The target is a MoaD/ThiS family protein from Flexistipes: MIKVKIYGILRGYTGAAGLDLKNGITAAEIKSRLFGDKLDHSYIKVLLNGEHVDDKTVLADTSVSLFYIGGGGYPGG

The starting binder is a nanobody, numbered sequentially along its chain: DVQLQESGGGLVQAGGSLRLSCAASGSLSSHIATGWWRQAPGKEREFVARILYGEIIKLADSVKGRFTISIDSAENTLALQMNRLKPEDTAVYYCFAWDDVVYWGQGTQVTVSS

Predicted starting complex, target first:
Amino acid sequence: MIKVKIYGILRGYTGAAGLDLKNGITAAEIKSRLFGDKLDHSYIKVLLNGEHVDDKTVLADTSVSLFYIGGGGYPGG
Amino acid sequence: DVQLQESGGGLVQAGGSLRLSCAASGSLSSHIATGWWRQAPGKEREFVARILYGEIIKLADSVKGRFTISIDSAENTLALQMNRLKPEDTAVYYCFAWDDVVYWGQGTQVTVSS
């Protein structure tokens, strides 16, 4: 399964700090399932082991962290 | 606005250690991201390390296994423990705090001699 840990303002949308999802979905699909058309999805960051993953990355048997990083100039690598 | 002040820079022999600290005038825990960049002479700034939400750490590949980043919430300081220093670690180190707006420190010089 995919364990999803949710941070910051995203918790207000999910109502939870954590969720489990089935294997074999992309980071973009996680965003779509959890948030629908709310929020600008380009600002929703999906991290695996502290590193950004691409929206097309297929996830399985892993843990990801989601948080909202708006605006340019984010210095977090 | 937050003001950031780095300390702990200096001259050290290769293989040695230094601990940088970054003190903030406002609460570091209220910022989404805090971390460090560095700039060597004649080079562009490069990412070193950061913490998101006080929990999610990223280190640049060049420093993994040698550097550790942490926040001391009681002292309201960000720290960078630098071990097994190499001459290529010589740079000015800048701390930052980010919450949709970035704030930078003035920098502290680290010089690693062979």
């Amino acid at each position: 399964m995919i364990k999803v840990k949710i941070y910051g303002i995203l918790r207000g949308y999910t109502g939870a700090a954590g969720l489990d999802l089935k294997n074999g979905i992309t980071a973009a699909e996680i965003k779509s399932r959890l948030f629908g058309d709310k929020l600008d999805h380009s600002y929703i960051k999906v991290l695996l082991n502290g590193e950004h993953v691409d929206d097309k990355t297929v996830l399985a048997d892993t843990s990801v962290s989601l948080f909202y990083i708006g605006g340019g100039g984010y210095p977090g690598g | 606005d937050v003001q950031l002040q780095e300390s702990g820079g200096g001259l050290v022999q290769a293989g040695g250690s230094l601990r940088l600290s970054c003190a903030a005038s406002g609460s570091l825990s209220s910022h989404i991201a805090t971390g460090w960049w560095r700039q060597a002479p004649g080079k562009e700034r490069e990412f070193v390390a950061r913490i998101l939400y006080g929990e999610i750490i990223k280190l640049a590949d060049s420093v993994k296994g040698r550097f550790t980043i942490s926040i001391d919430s009681a002292e309201n300081t960000l720290a960078l423990q630098m071990n097994r220093l190499k001459p290529e670690d010589t740079a000015v180190y800048y701390c930052f705090a980010w919450d949709d707006v970035v704030y930078w420190g003035q920098g502290t010089q680290v010089t690693v001699s062979s």

All structures and effects of sequence changes described here are inferred from computer predictions, not measured.

## Mutant 1

Binder residues H31 (CDR1) and D100 (CDR3) make no steady target contact. Is predicted binding preserved, improved or reduced following H31->F and D100->N?

Preserved. Neither new side chain engages the target, and the starting design remains the parent sequence.

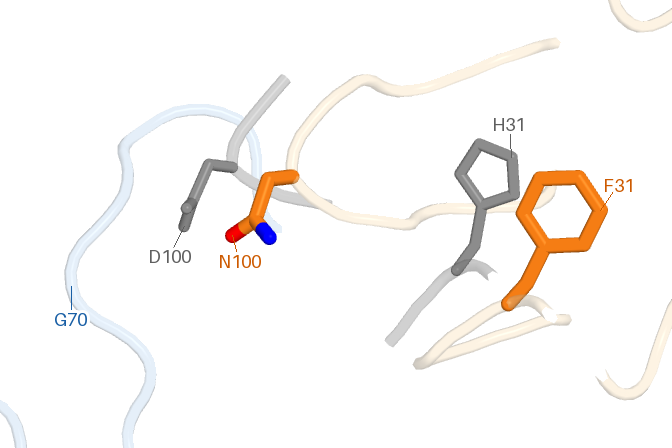
H31->F and D100->N with target G70, showing old side chains in gray, new ones in orange and the target in blue. Dashes in these pictures mark polar contacts in a single prediction; the discussion ignores those that don't recur across predictions.

## Mutant 2

In CDR2, Y53 rests against target Y7, G8 and F67, while K58 salt-bridges target E51 and hydrogen-bonds to the target's G77 backbone. Is it true, as my colleague thinks, that Y53->K with K58->R weakens predicted binding?

Yes, and the pair is dropped. The modelled pose is unreliable, but a charged lysine may suit that aromatic patch poorly.

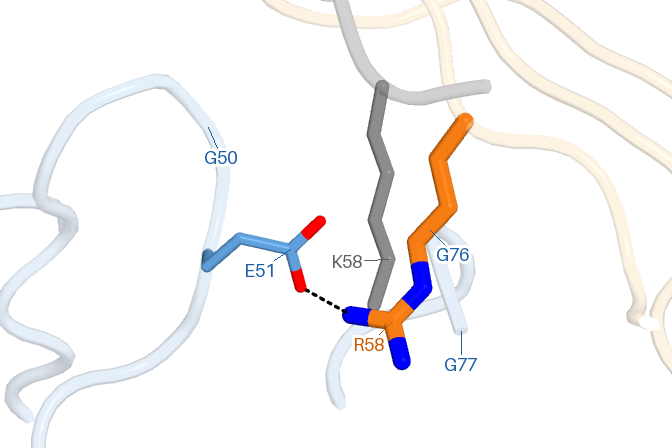
K58->R with target G50, E51, G76 and G77.

## Mutant 3

Might D100->E, lengthening an acid with no steady contact, be expected to weaken binding?

No; binding should be similar, though the pose is uncertain. The parent sequence stays.

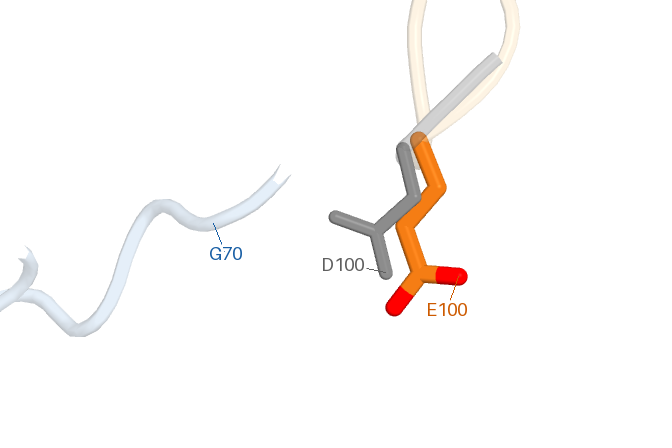
D100->E with target G70.

## Mutant 4

Neither S30 nor H31 in CDR1 steadily touches the target. How does predicted binding respond to S30->D with H31->F?

It is preserved, with no dependable pose to interpret. Neither replacement is kept.

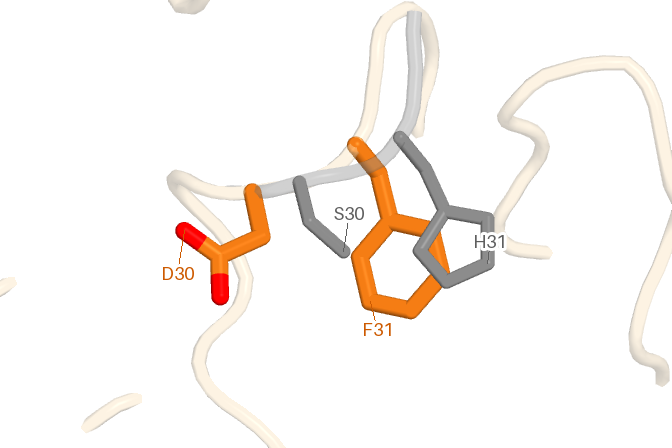
S30->D and H31->F, with no target residue close enough to draw.

## Mutant 5

Y53->F removes a hydroxyl from the ring against target Y7 and F67, and K58->R alters the partner of target E51. Is my colleague right to expect poorer binding?

No, predicted binding is comparable, and the parent sequence stands. Although the pose is uncertain, the shared K58->R suggests that lysine at 53 caused mutant 2's loss.

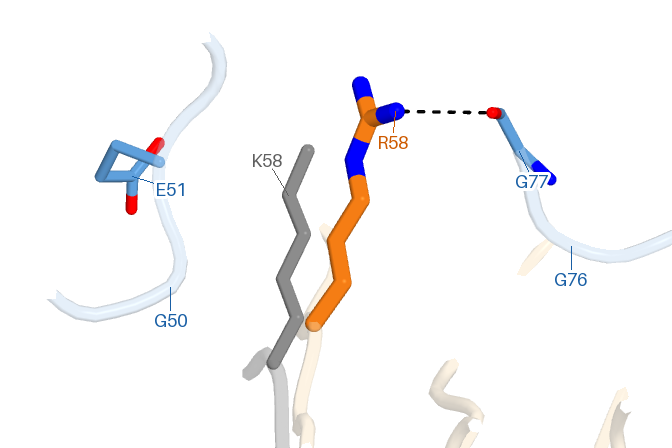
K58->R beside target G50, E51, G76 and G77.

## Mutant 6

E55 in CDR2 hydrogen-bonds to target Y7. Might E55->I be expected to bind more poorly?

Yes, poorer binding is expected, so E55 stays. No reliable pose emerges, but isoleucine's side chain cannot hydrogen-bond, which may explain the loss.

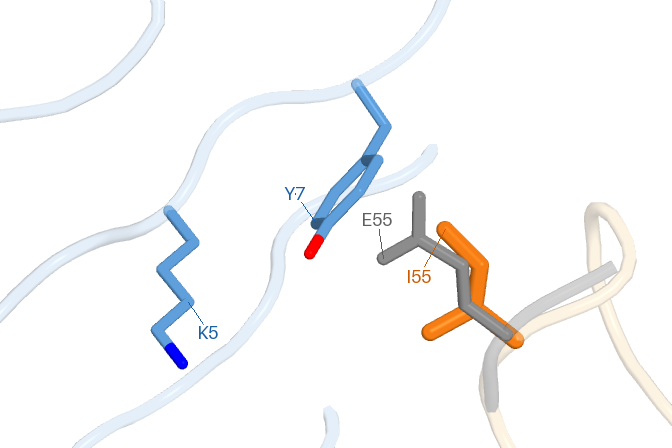
E55->I with target K5 and Y7.

## Mutant 7

R50 in CDR2 hydrogen-bonds to target Y74 and the backbone of target G50 and G76; D100 has no steady partner. Do R50->Y and D100->S preserve, improve or reduce predicted binding?

They reduce it and are discarded. The pose is doubtful, but tyrosine probably cannot reproduce arginine's several hydrogen bonds. Neither replacement is tested alone.

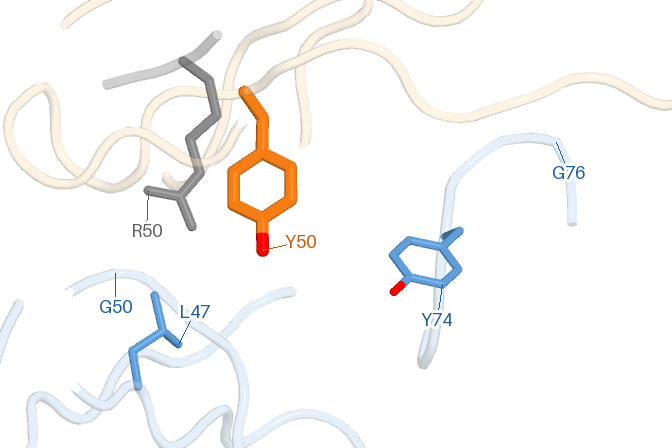
R50->Y with target L47, G50, Y74 and G76.

## Mutant 8

L52 in CDR2 lies against target F67 and Y74, and E55 bonds to target Y7. Would L52->E with E55->I lower predicted binding, as my colleague suspects?

Yes, and both are dropped, with no trustworthy pose. A charge among aromatic rings could be costly, but E55->I is already unfavorable alone.

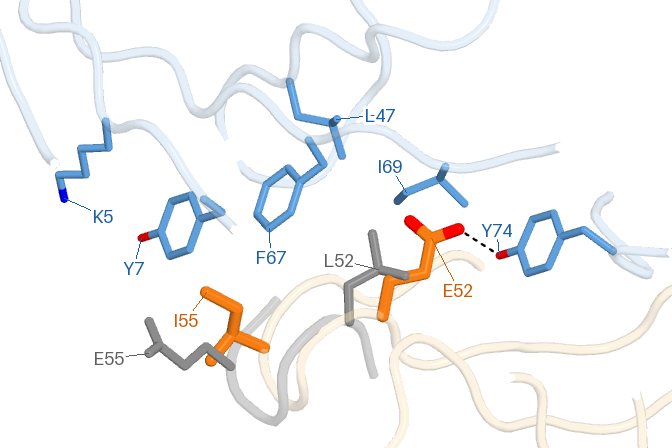
L52->E and E55->I with target Y7, F67 and Y74.

## Mutant 9

S30 has no steady contact, while Y53 covers target Y7, G8 and F67. Should we expect poorer binding from S30->D with Y53->I?

No; it should bind better, and this becomes the parent sequence. The pose shifts: D30 salt-bridges target R11, and I53 packs against target Y7 and F67. Binder I32, I56 and D100 reach target F67, G50 and I9 respectively, while R50 loses two hydrogen bonds. A smaller hydrophobic residue at 53 may permit this seating, though the credit cannot be divided between the replacements.

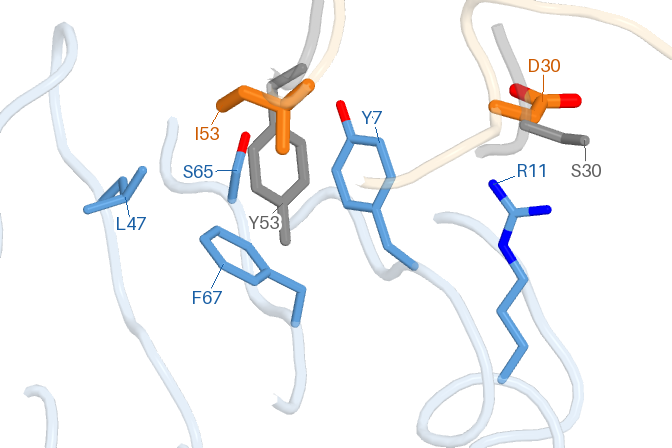
S30->D and Y53->I with target Y7, R11 and F67, the old binder laid onto the new pose.

## Mutant 10

A33 in CDR1 grazes target Y74, and W98 in CDR3 packs against target I69, Y74 and P75. What happens to predicted binding after A33->S and W98->L?

It falls sharply, and both are rejected. The pose is unreliable, but leucine probably cannot cover the surface that tryptophan's broad ring does.

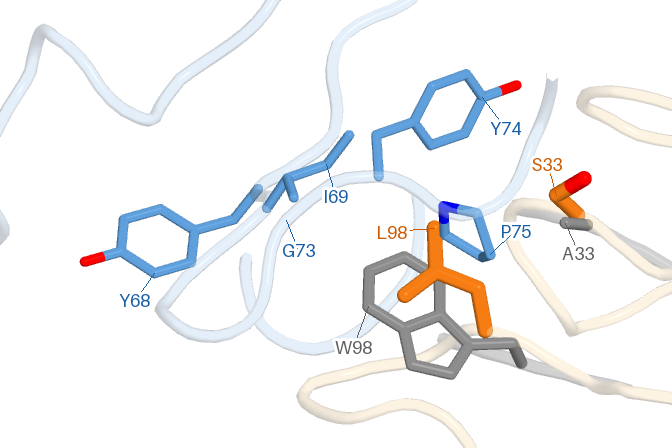
A33->S and W98->L with target I69, Y74 and P75.

## Mutant 11

D30 pairs with target R11, and W98 contacts target I69, Y74 and P75. My colleague expects D30->Y with W98->M to bind more poorly; do you agree?

Yes, predicted binding is far weaker, with no dependable pose, so the parent sequence stays. Two large losses involving W98 suggest its ring matters, although removing the salt bridge may contribute here.

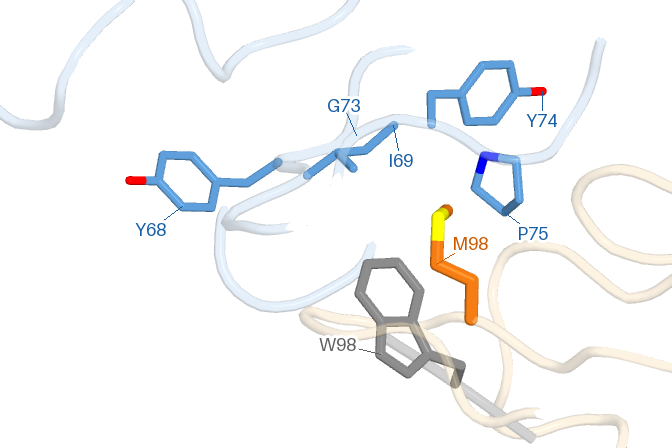
W98->M with target I69, G73, Y74 and P75.

## Mutant 12

I32 in CDR1 leans on target F67. Might I32->P be expected to weaken binding?

Yes, weaker binding is expected, and I32 stays. Proline still touches target F67, and new contacts appear with target I9 and P75, so contacts do not explain the loss. Proline may constrain the loop unfavorably.

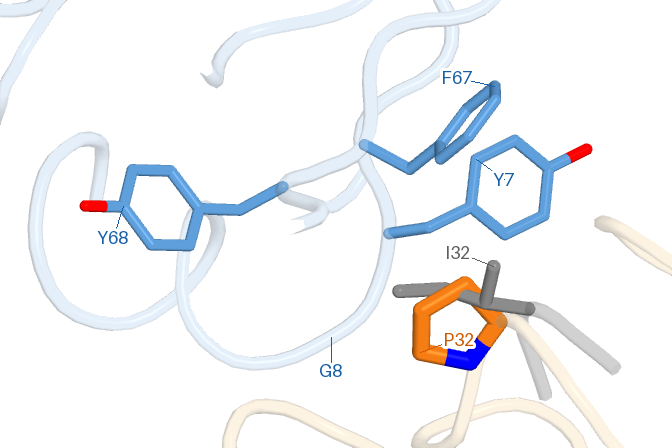
I32->P with target Y7, G8, F67 and Y68.

## Mutant 13

H31 now brushes target Y7, and I56 in CDR2 rests on target G50. Is predicted binding preserved, improved or reduced following H31->F and I56->N?

Improved, and both enter the parent sequence. N56 and binder E55 hydrogen-bond to the target's G50 backbone, and binder R50 regains its bond to target Y74. Glycine leaves its backbone accessible to polar partners. F31 makes no steady contact, so N56 is the likelier contributor, though it is not tested alone.

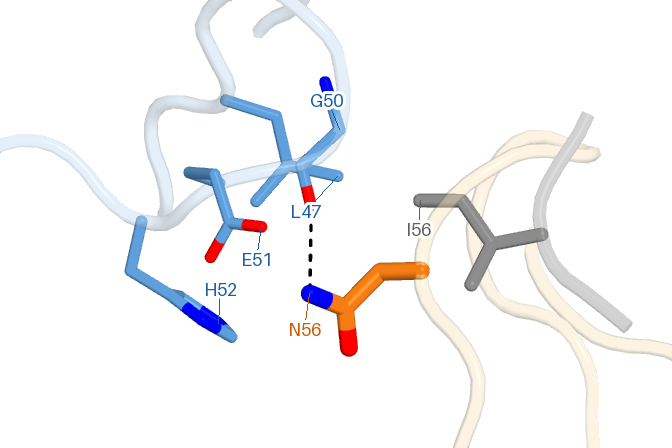
I56->N with target L47, G50, E51 and H52.

## Mutant 14

V102 in CDR3 only skims target G73 and P75. Is my colleague correct that V102->Y weakens predicted binding?

Yes, greatly, so valine stays. No reliable pose shows why, but tyrosine may be too bulky beside this target loop.

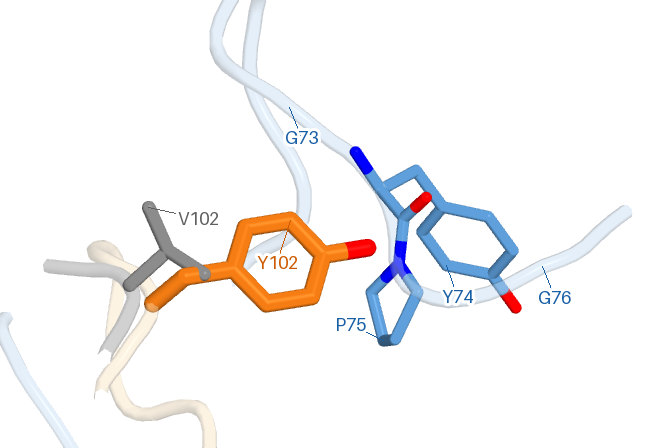
V102->Y with target G73, Y74, P75 and G76.

## Mutant 15

D100 now touches target I9 and hydrogen-bonds to its backbone. Might D100->N be expected to bind more poorly?

No; it should bind far better, and it becomes the parent sequence. N100 keeps those contacts and adds a hydrogen bond to the target's Y68 backbone, while binder I53 and W98 reach target S65 and G73 respectively. Unlike aspartate, an amide can both donate and accept hydrogen bonds, which probably suits this site. The same replacement was in the neutral mutant 1, when position 100 had no steady contact.

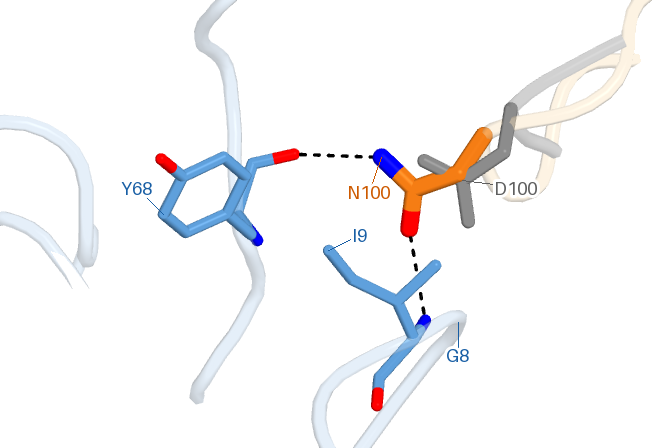
D100->N with target G8, I9 and Y68.

## Mutant 16

N100 bridges the backbone of target I9 and Y68. Does N100->Y preserve, improve or reduce predicted binding?

It reduces it greatly and is dropped. Tyrosine packs against target G8, I9 and Y68 and still bonds to Y68, but the I9 hydrogen bond disappears, as does binder E55's bond to target G50. Extra packing apparently cannot replace the compact amide's fit.

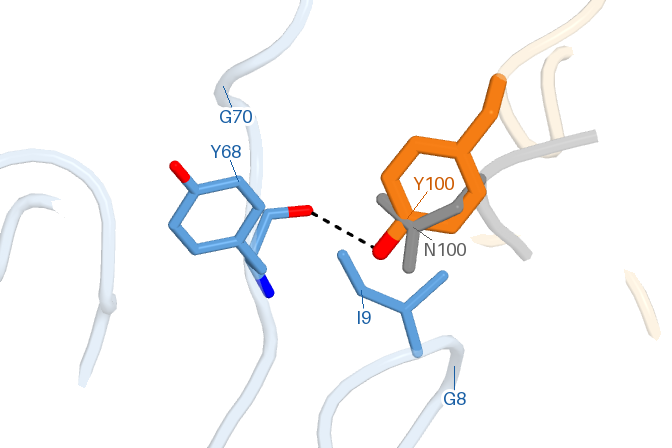
N100->Y with target G8, I9, Y68 and G70.

## Mutant 17

K58 hydrogen-bonds to the target's G77 backbone, and F96 in CDR3 packs against target P75. Is it true, as my colleague thinks, that K58->P with F96->Y lowers predicted binding?

Yes, by a wide margin, and neither is kept. P58 makes no steady contact. Y96 gains a hydrogen bond to the target's P75 backbone, but binder W37 loses its own, and binder F47 leaves target G77. Either replacement may loosen the hold on the target's tail.

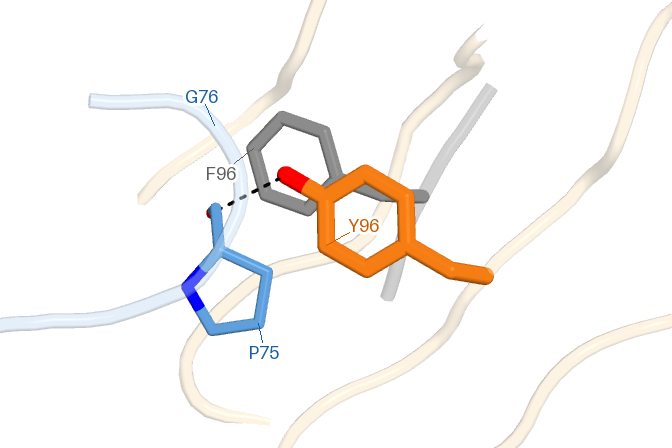
F96->Y with target P75 and G76.

## Mutant 18

S29 in CDR1 lightly touches target Y7, while N100 bonds to target I9 and Y68. Might S29->P with N100->F be expected to bind more poorly?

Yes, much poorer binding is expected, and both are discarded. The pose is uncertain, but phenylalanine lacks the amide, echoing mutant 16. Proline's share is unknown.

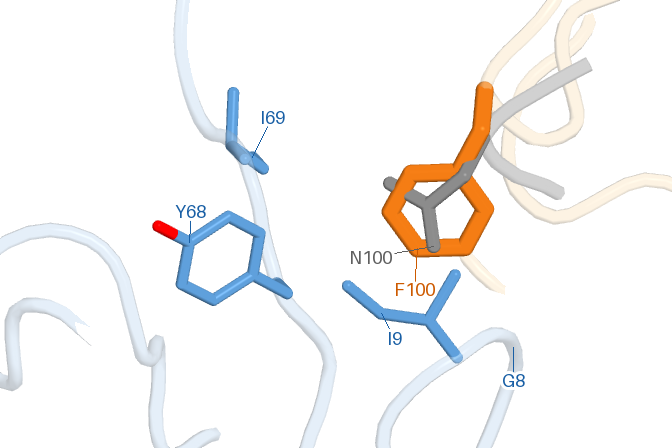
N100->F with target G8, I9, Y68 and I69.

## What the target wants

The best design is mutant 15, which carries S30->D, H31->F, Y53->I, I56->N and D100->N and is predicted to bind far better than the start: DVQLQESGGGLVQAGGSLRLSCAASGSLSDFIATGWWRQAPGKEREFVARILIGENIKLADSVKGRFTISIDSAENTLALQMNRLKPEDTAVYYCFAWDNVVYWGQGTQVTVSS

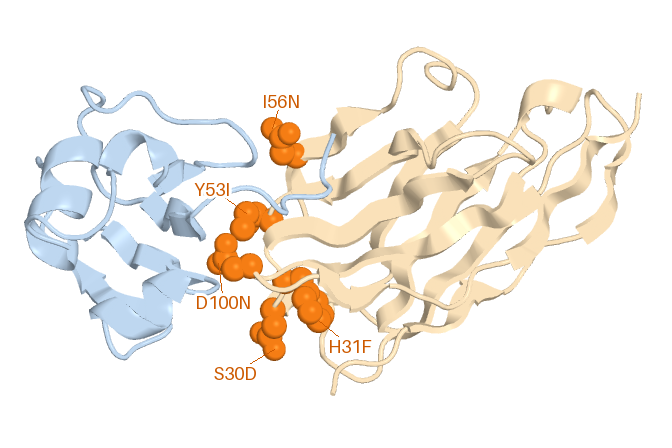
The final complex, with the target pale blue, the binder pale orange and changed side chains as orange spheres.

The predictions favor an aromatic cradle for the target's tail, from G73 to G77, formed by binder W98 and F96 with framework residues W37, F47 and W104. Binder R50 and K58 add hydrogen bonds there. The target's strand surface at Y7, L47 and F67 suits the aliphatic binder residues I32, L52 and I53.

Accessible target backbone calls for polar partners: binder E55 and N56 at target G50, and especially N100 at target I9 and Y68, the clearest gain from a single replacement. Binder D30 and F31 are carried along, but make no steady contact in the final model.

The predictions disfavor bulky rings at binder positions 100 and 102, proline at 32 and isoleucine at 55. Paired replacements also caution, less directly, against lysine at 53 and against giving up R50 or W98.